User: What surface does this minibinder cover on its target, the S-adenosylmethionine decarboxylase proenzyme from Cyanophyceae?

Target: MEFCGTHLLVEFSDCRNTELLDDLDQIEEVMREGLKVANFTLVQLFSHKFYPIGVTSVAIVSESHVSIHTYPETGHASIDIFHCSDGSLQLLRLMDYLKLHFEPSQFSYAEATRGRHLKVSTSTSACLLHSVA

Starting binder: GFDIEKVDFEKVVKSPDLLFNAMESFVDSGGDEESLKKLAERFLEYAKDEGQAFMVHQLYKEMLRRIQQ

This is the structural model for those sequences.
């Protein structure tokens, strides 16, 4: 299979919504609502609150999966978004929703084109157009 | 047809929905790979941050795959 999907690795740094980062219930609410707004179909959601701090939430969606890992001690969240098809609009809607709620001061990403020929790139807008060919 | 001179690039690049509709309309009206790349480069000129540039890149890649099919 030449193309299996797009996998995004997303880093939110210096998040201003510090209460969210260590609150399992709020993380699950943000995950459920974000998936709904972005038109993903949620299949299962599993979350864990770590000692002494931190939350991990993992959603299985019919389009593949989404995960959120928080690091309240540094105001950081690491997010995985995998979509098995051409779902760029869904990915972007979800990113906008999460960005609105986490309120990161810094945002970065890396992308992997999944399939027989794995391709990985980082966010540099001008150079990325050349790598698609 | 699609008229690039009528596109409000600054407004469109801020919204995933508007950007998707603009690029999809361009491809649906017969845009080729080279013209799609130029359109994406125009949107990138108006991107104010990495998030907007990321949106342009992701939608460009999806539309390119559609043309190549």
């Amino acid at each position: 299979m030449e193309f299996c999907g797009t996998h995004l690795l997303v880093e939110f740094s210096d998040c201003r919504n510090t209460e969210l980062l260590d609150d399992l219930d709020q993380i699950e609410e943000v995950m459920r609502e974000g998936l709904k707004v972005a038109n993903f179909t949620l299949v299962q959601l599993f979350s864990h609150k770590f000692y002494p701090i931190g939350v991990t939430s993992v959603a299985i969606v019919s389009e593949s999966h989404v995960s959120i890992h928080t690091y309240p001690e540094t105001g950081h969240a690491s997010i995985d978004i995998f979509h098995c098809s051409d779902g760029s609009l869904q990915l972007l809607r979800l990113m906008d929703y999460l960005k609105l709620h986490f309120e990161p001061s810094q945002f970065s990403y890396a992308e992997a084109t999944r399939g027989r020929h794995l391709k990985v790139s980082t966010s540099t807008s001008a150079c990325l157009l050349h790598s698609v060919a | 047809g699609f008229d690039i001179e009528k596109v409000d690039f600054e407004k469109v690049v801020k919204s995933p929905d508007l950007l998707f509709n603009a690029m999809e309309s361009f491809v649906d009206s017969g845009g080729d790979e080279e013209s799609l790349k130029k359109l994406a480069e125009r949107f990138l000129e108006y991107a104010k941050d990495e998030g907007q540039a990321f949106m342009v890149h992701q939608l460009y890649k999806e539309m390119l795959r559609r043309i190549q099919q």

Expert: It covers the target helix running from S88 to K99, strand residues including L8, Y109 and E111, and loops around D86 and L129. The binder's fourth helix supplies most of the contact, helped by its second and third. Every structure and outcome here is a computed prediction, with no binding measurement behind it.

User: What does changing binder L to S at position 59 do?

Expert: L59, on helix 4, rests against target S88 and L92. The mutation scores above the start and becomes the parent sequence, the base for further mutations. S59 only grazes L92, while binder D49 gains a salt bridge to target K99. A smaller side chain may let the helix settle differently.

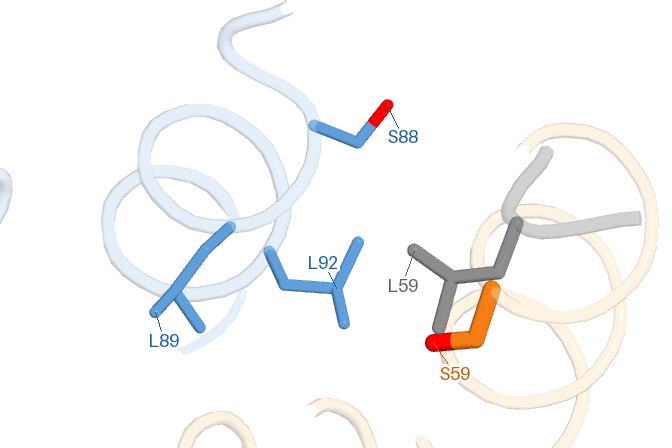
L to S at position 59, with the old side chain gray, the new one orange, and target S88, L89 and L92 blue. Dashes in these pictures mark polar contacts in a single prediction; a bond that most other predictions lack is treated as absent in the text.

User: What about F to Y at position 20 with S to V at position 59?

Expert: F20, on helix 2, touches target S88 and L89, and S59 skims L92. The pair scores above the parent sequence and is carried forward. Y20 keeps L89, and V59 packs against L92. Valine may restore nonpolar contact without leucine's bulk, but this step cannot divide the credit.

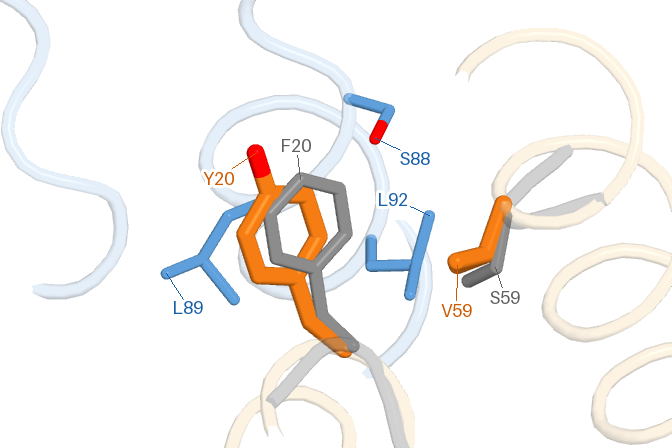
F to Y at position 20 and S to V at position 59, beside target S88, L89 and L92.

User: And H to F at position 57 with K to Q at position 61?

Expert: On helix 4, H57 hydrogen-bonds to target Y109 and touches L128, while K61 forms a salt bridge with target E111. This step scores far below the parent sequence. No reliable binding arrangement emerges, so blaming either polar contact is only inference.

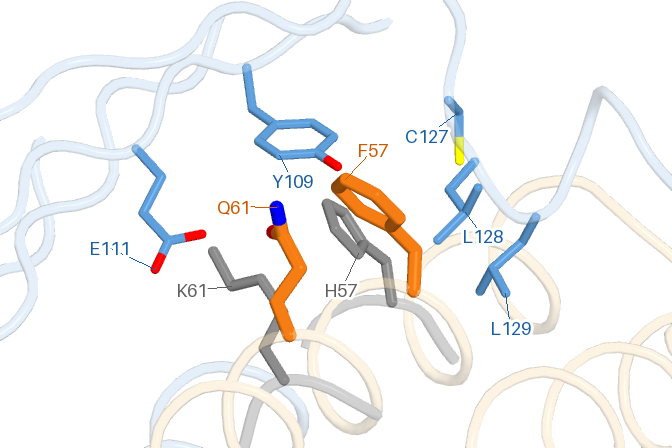
H to F at position 57 and K to Q at position 61, near target Y109, E111 and L128.

User: How about L to W at position 19 with E to Q at position 50?

Expert: L19, on helix 2, makes no lasting target contact; E50, on helix 4, meets target F107 and S125. The variant lands far below the parent sequence. Its placement is uncertain, leaving no contacts to explain why.

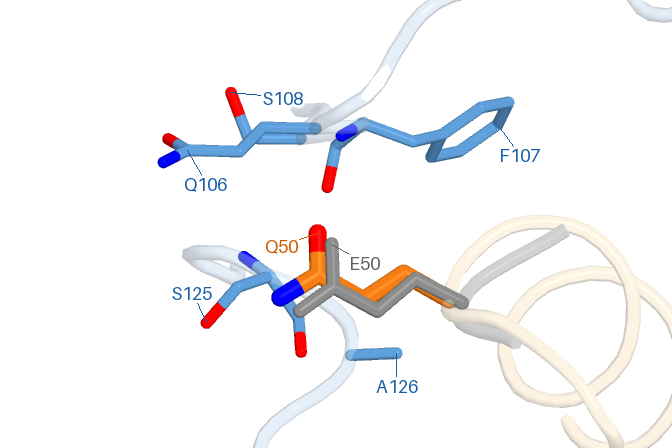
E to Q at position 50, overlaid on the parent's pose near target F107 and S125.

User: What does Y to F at position 20 do?

Expert: Y20 leans on target L89. Removing its hydroxyl scores below the parent sequence, although F20 touches both S88 and L89. This isolates a preference for tyrosine, perhaps because a polar tip suits the surroundings, but the contacts do not explain it.

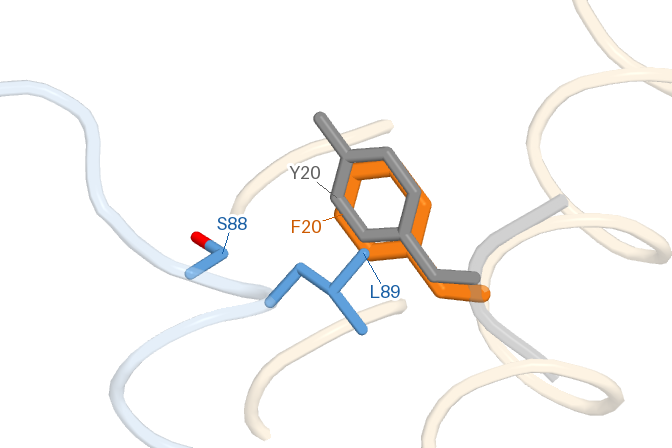
Y to F at position 20, beside target S88 and L89.

User: And L to V at position 19 with K to Y at position 61?

Expert: L19 has no regular target partner, and K61 pairs with target E111. Together the mutations score far below the parent sequence, with no dependable pose. Tyrosine cannot replace lysine's charge, though valine could also disturb helix 2.

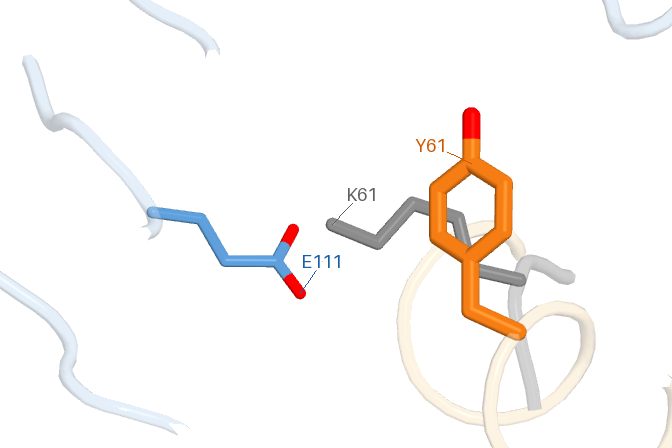
K to Y at position 61, beside target E111.

User: What about G to F at position 51 with H to R at position 57?

Expert: G51, on helix 4, scarcely reaches target K99 and F107; H57 contacts target Y109 and L128. This pair scores far above the parent sequence and replaces it. F51 nestles against target M95, D96, K99 and F107, whereas R57 only brushes Y109 and the nearby loop. The ring plausibly fills space that glycine leaves empty, though this step alone cannot separate the mutations.

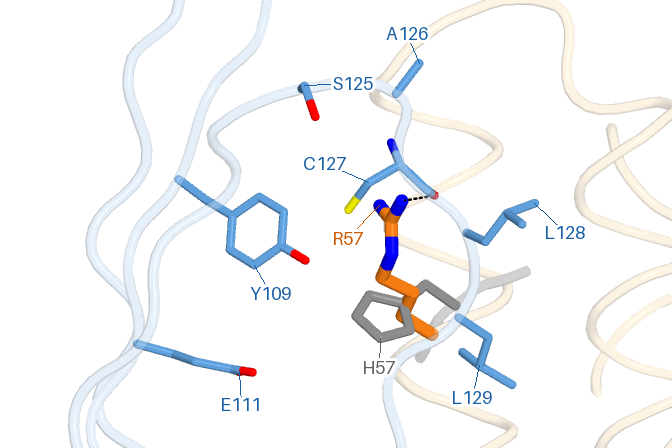
H to R at position 57, near target Y109, E111 and the loop from S125 to L129.

User: How does L to S at position 64 with R to H at position 65 fare?

Expert: Late in helix 4, L64 has no stable target contact, while R65 hydrogen-bonds to the target S85 backbone and pairs with D86. The variant scores about level with the parent sequence, which stays. Neither new residue holds a contact, suggesting that this salt bridge is dispensable.

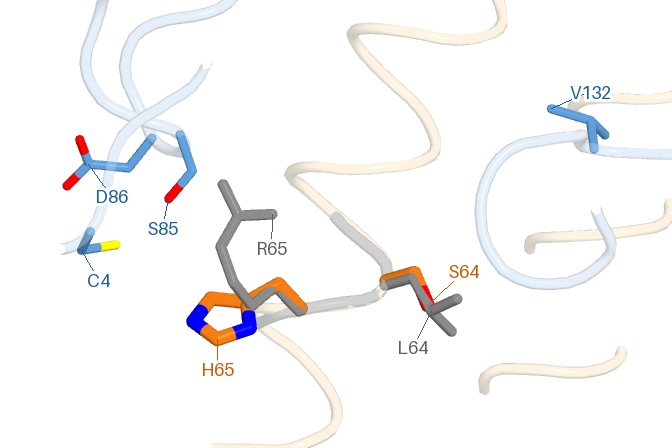
L to S at position 64 and R to H at position 65, near target S85, D86 and V132.

User: And D to E at position 17 with Q to M at position 58?

Expert: D17, on helix 2, forms a salt bridge with target R93. Q58, on helix 4, touches target L91 and L92 and hydrogen-bonds to E111. The result scores below the parent sequence. E17 keeps the bridge, but M58 meets L92 and E111 without the hydrogen bond, a possible cause of the drop.

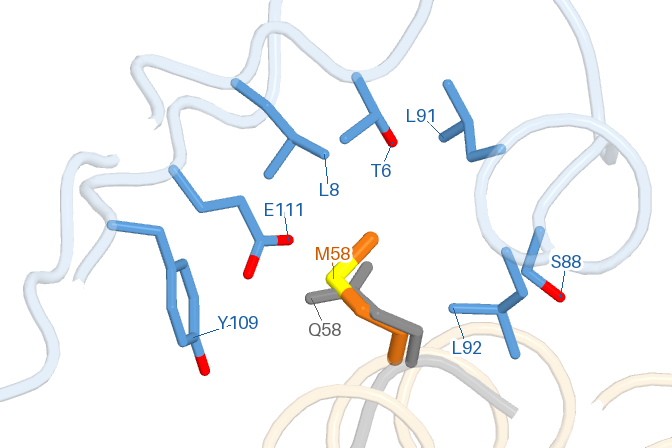
Q to M at position 58, near target L91, L92 and E111.

User: What happens with F to I at position 54?

Expert: F54, on helix 4, sits among target L8, L91, M95, F107 and Y109. Isoleucine scores far below the parent sequence. It loses L8 and L91, so this hydrophobic pocket probably needs the ring's reach.

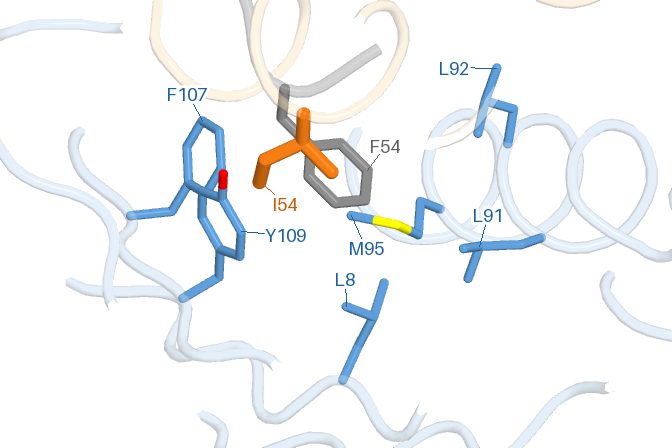
F to I at position 54, among target L8, L91, M95, F107 and Y109.

User: And F to L at position 26 with F to G at position 51?

Expert: F26, on helix 2, has no persistent target contact; F51 covers target M95, D96, K99 and F107. This step falls far below the parent sequence. L26 gains no partner and G51 hardly reaches the patch, which points to the missing ring, although position 26 could affect the fold.

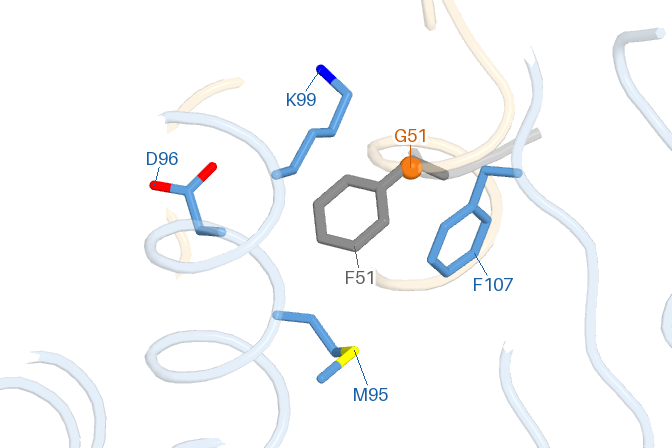
F to G at position 51, facing target M95, D96, K99 and F107.

User: What about A to Q at position 40 with E to D at position 41?

Expert: Both sit on helix 3 and just graze target L129. They score about even with the parent sequence and are not kept. Neither replacement engages the target steadily, so those glancing contacts seem unimportant.

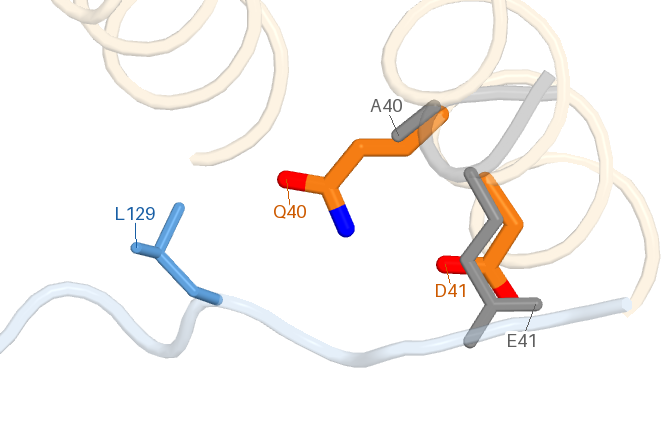
A to Q at position 40 and E to D at position 41, near target L129.

User: How about F to R at position 51 with E to Q at position 62?

Expert: F51 fills the patch by target M95 and F107. E62, on helix 4, touches target D86 and hydrogen-bonds to the S88 backbone and side chain. The pair scores far below the parent sequence and cannot be placed confidently. Arginine may be unwelcome beside target K99, but its effect is not isolated.

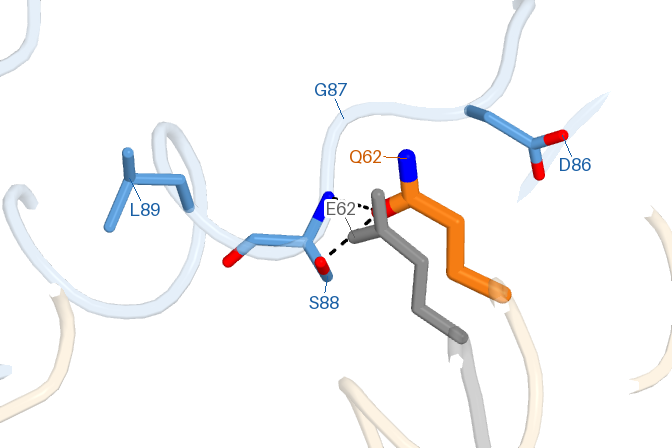
E to Q at position 62, near target D86, G87, S88 and L89.

User: What does L to S at position 44 do?

Expert: L44, on helix 3, lies against target L129. Serine roughly ties with the parent sequence, which is retained. S44 makes only faint contact, while binder R57 gains a salt bridge to target E111. Either the leucine matters little or that bridge compensates.

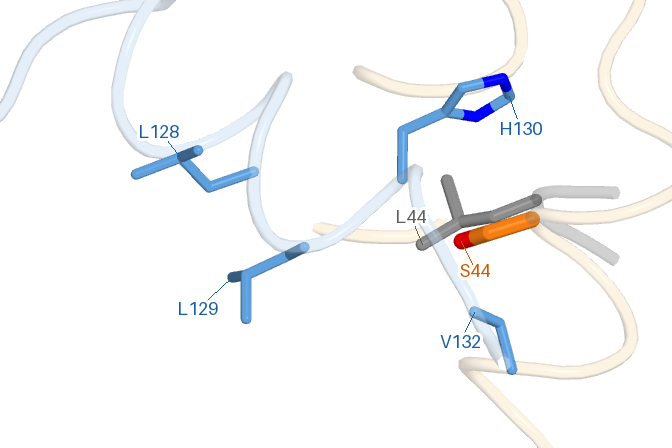
L to S at position 44, near target L128, L129 and V132.

User: And F to Y at position 51 with E to F at position 62?

Expert: F51 contacts target M95, D96, K99 and F107, and E62 hydrogen-bonds to target S88. The combination scores far below the parent sequence. Y51 keeps most of the packing and hydrogen-bonds to D96, while F62 merely rests on G87 and S88. Losing the S88 bonds may be costly, though tyrosine could share the blame.

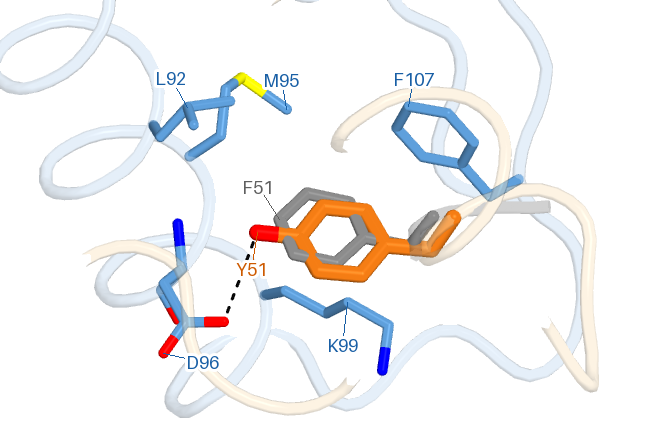
F to Y at position 51, facing target M95, D96, K99 and F107.

User: What about F to S at position 51?

Expert: The ring spans target M95, D96, K99 and F107. Serine puts the design far below the parent sequence. It keeps K99 and F107 but misses M95 and D96. This single mutation isolates the importance of F51, most likely as a broad nonpolar surface.

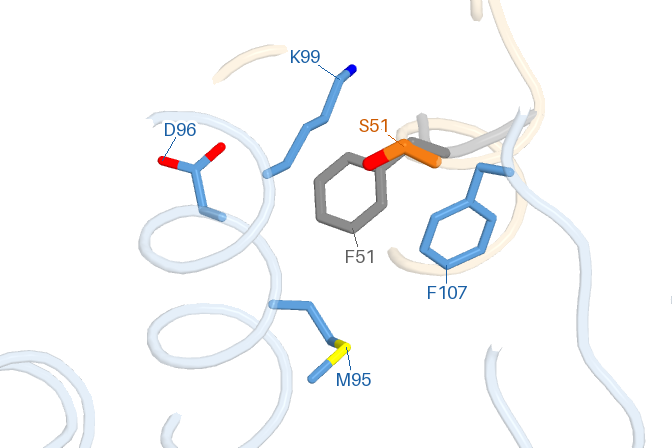
F to S at position 51, facing target M95, D96, K99 and F107.

User: And Y to L at position 20 with R to V at position 57?

Expert: Y20 rests on target L89, and R57 skims target Y109 and the loop around A126. The variant scores below the parent sequence. Both replacements make only light contact, and binder Q58 loses its hydrogen bond to target E111. Looser packing may explain it, with neither mutation singled out.

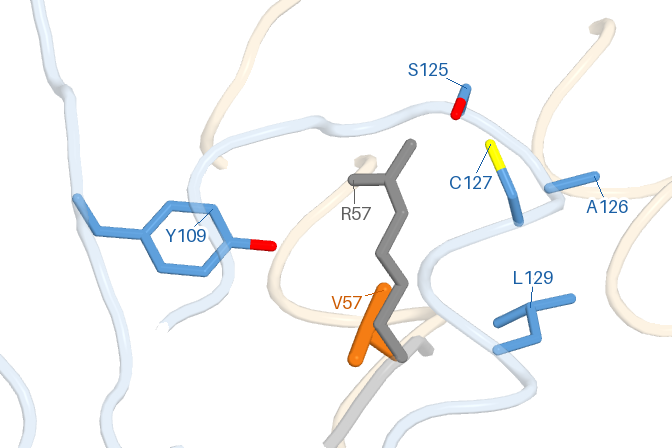
R to V at position 57, near target Y109, A126 and L129.

User: How does E to Y at position 50 fare?

Expert: E50 now only brushes target F107. The mutation scores far below the parent sequence. Y50 packs against F107, but binder F54 loses target L91 and binder Q58 loses its bond to target E111. The added bulk may nudge helix 4 out of place.

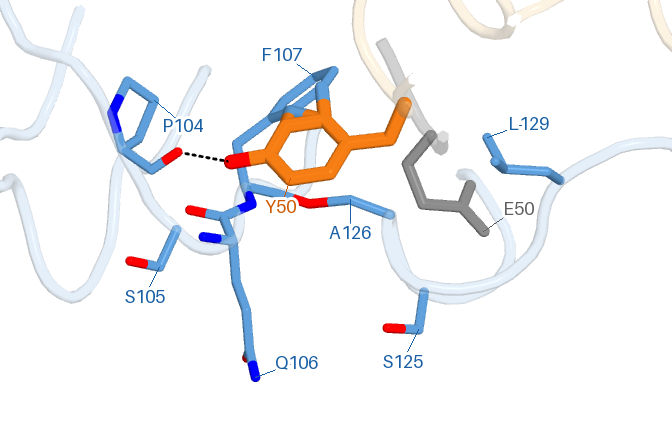
E to Y at position 50, near target Q106, F107 and S125.

User: And V to N at position 59?

Expert: V59 now lightly touches target S88 and L92. Asparagine scores below the parent sequence. It contacts L92, but binder F54 and Q58 lose some packing, and binder E62 loses its bond to the target S88 backbone. The amide may fit poorly here and shift its neighbors.

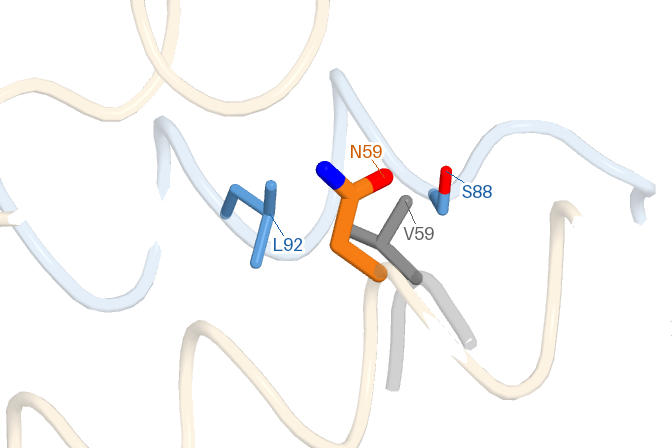
V to N at position 59, beside target S88 and L92.

User: Which design is best overall?

Expert: It carries F to Y at position 20, G to F at position 51, H to R at position 57 and L to V at position 59. It scores far above the start, with a confidently predicted interface.

Its sequence: GFDIEKVDFEKVVKSPDLLYNAMESFVDSGGDEESLKKLAERFLEYAKDEFQAFMVRQVYKEMLRRIQQ

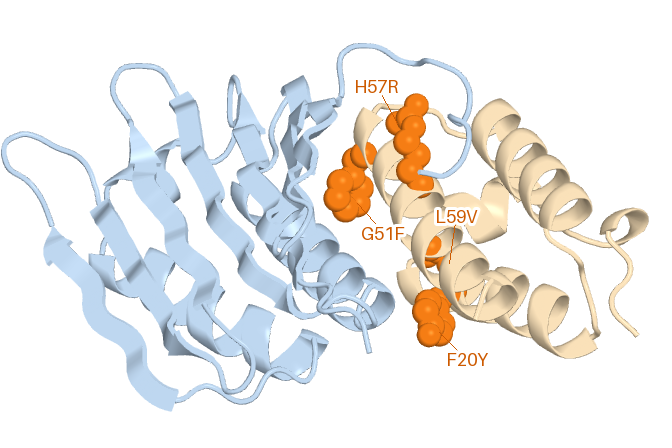
The whole final complex, with the target pale blue, the binder pale orange, and side chains that differ from the start as orange spheres.

User: What does this target want from a binder?

Expert: The predictions favor phenylalanines at binder positions 51 and 54, covering the hydrophobic surface around target M95 and F107. They prefer tyrosine to phenylalanine at position 20, against target L89, and a compact residue such as valine at 59.

Around that core, they favor keeping binder Q58 and K61 paired with target E111, and binder E62 hydrogen-bonded to target S88, although that evidence comes from combined mutations. Binder positions 40, 41, 44, 64 and 65 appear tolerant. The predictions disfavor shrinking either central ring, putting tyrosine at 50 or asparagine at 59, and trading the polar contacts at 58, 61 and 62 for hydrophobic bulk.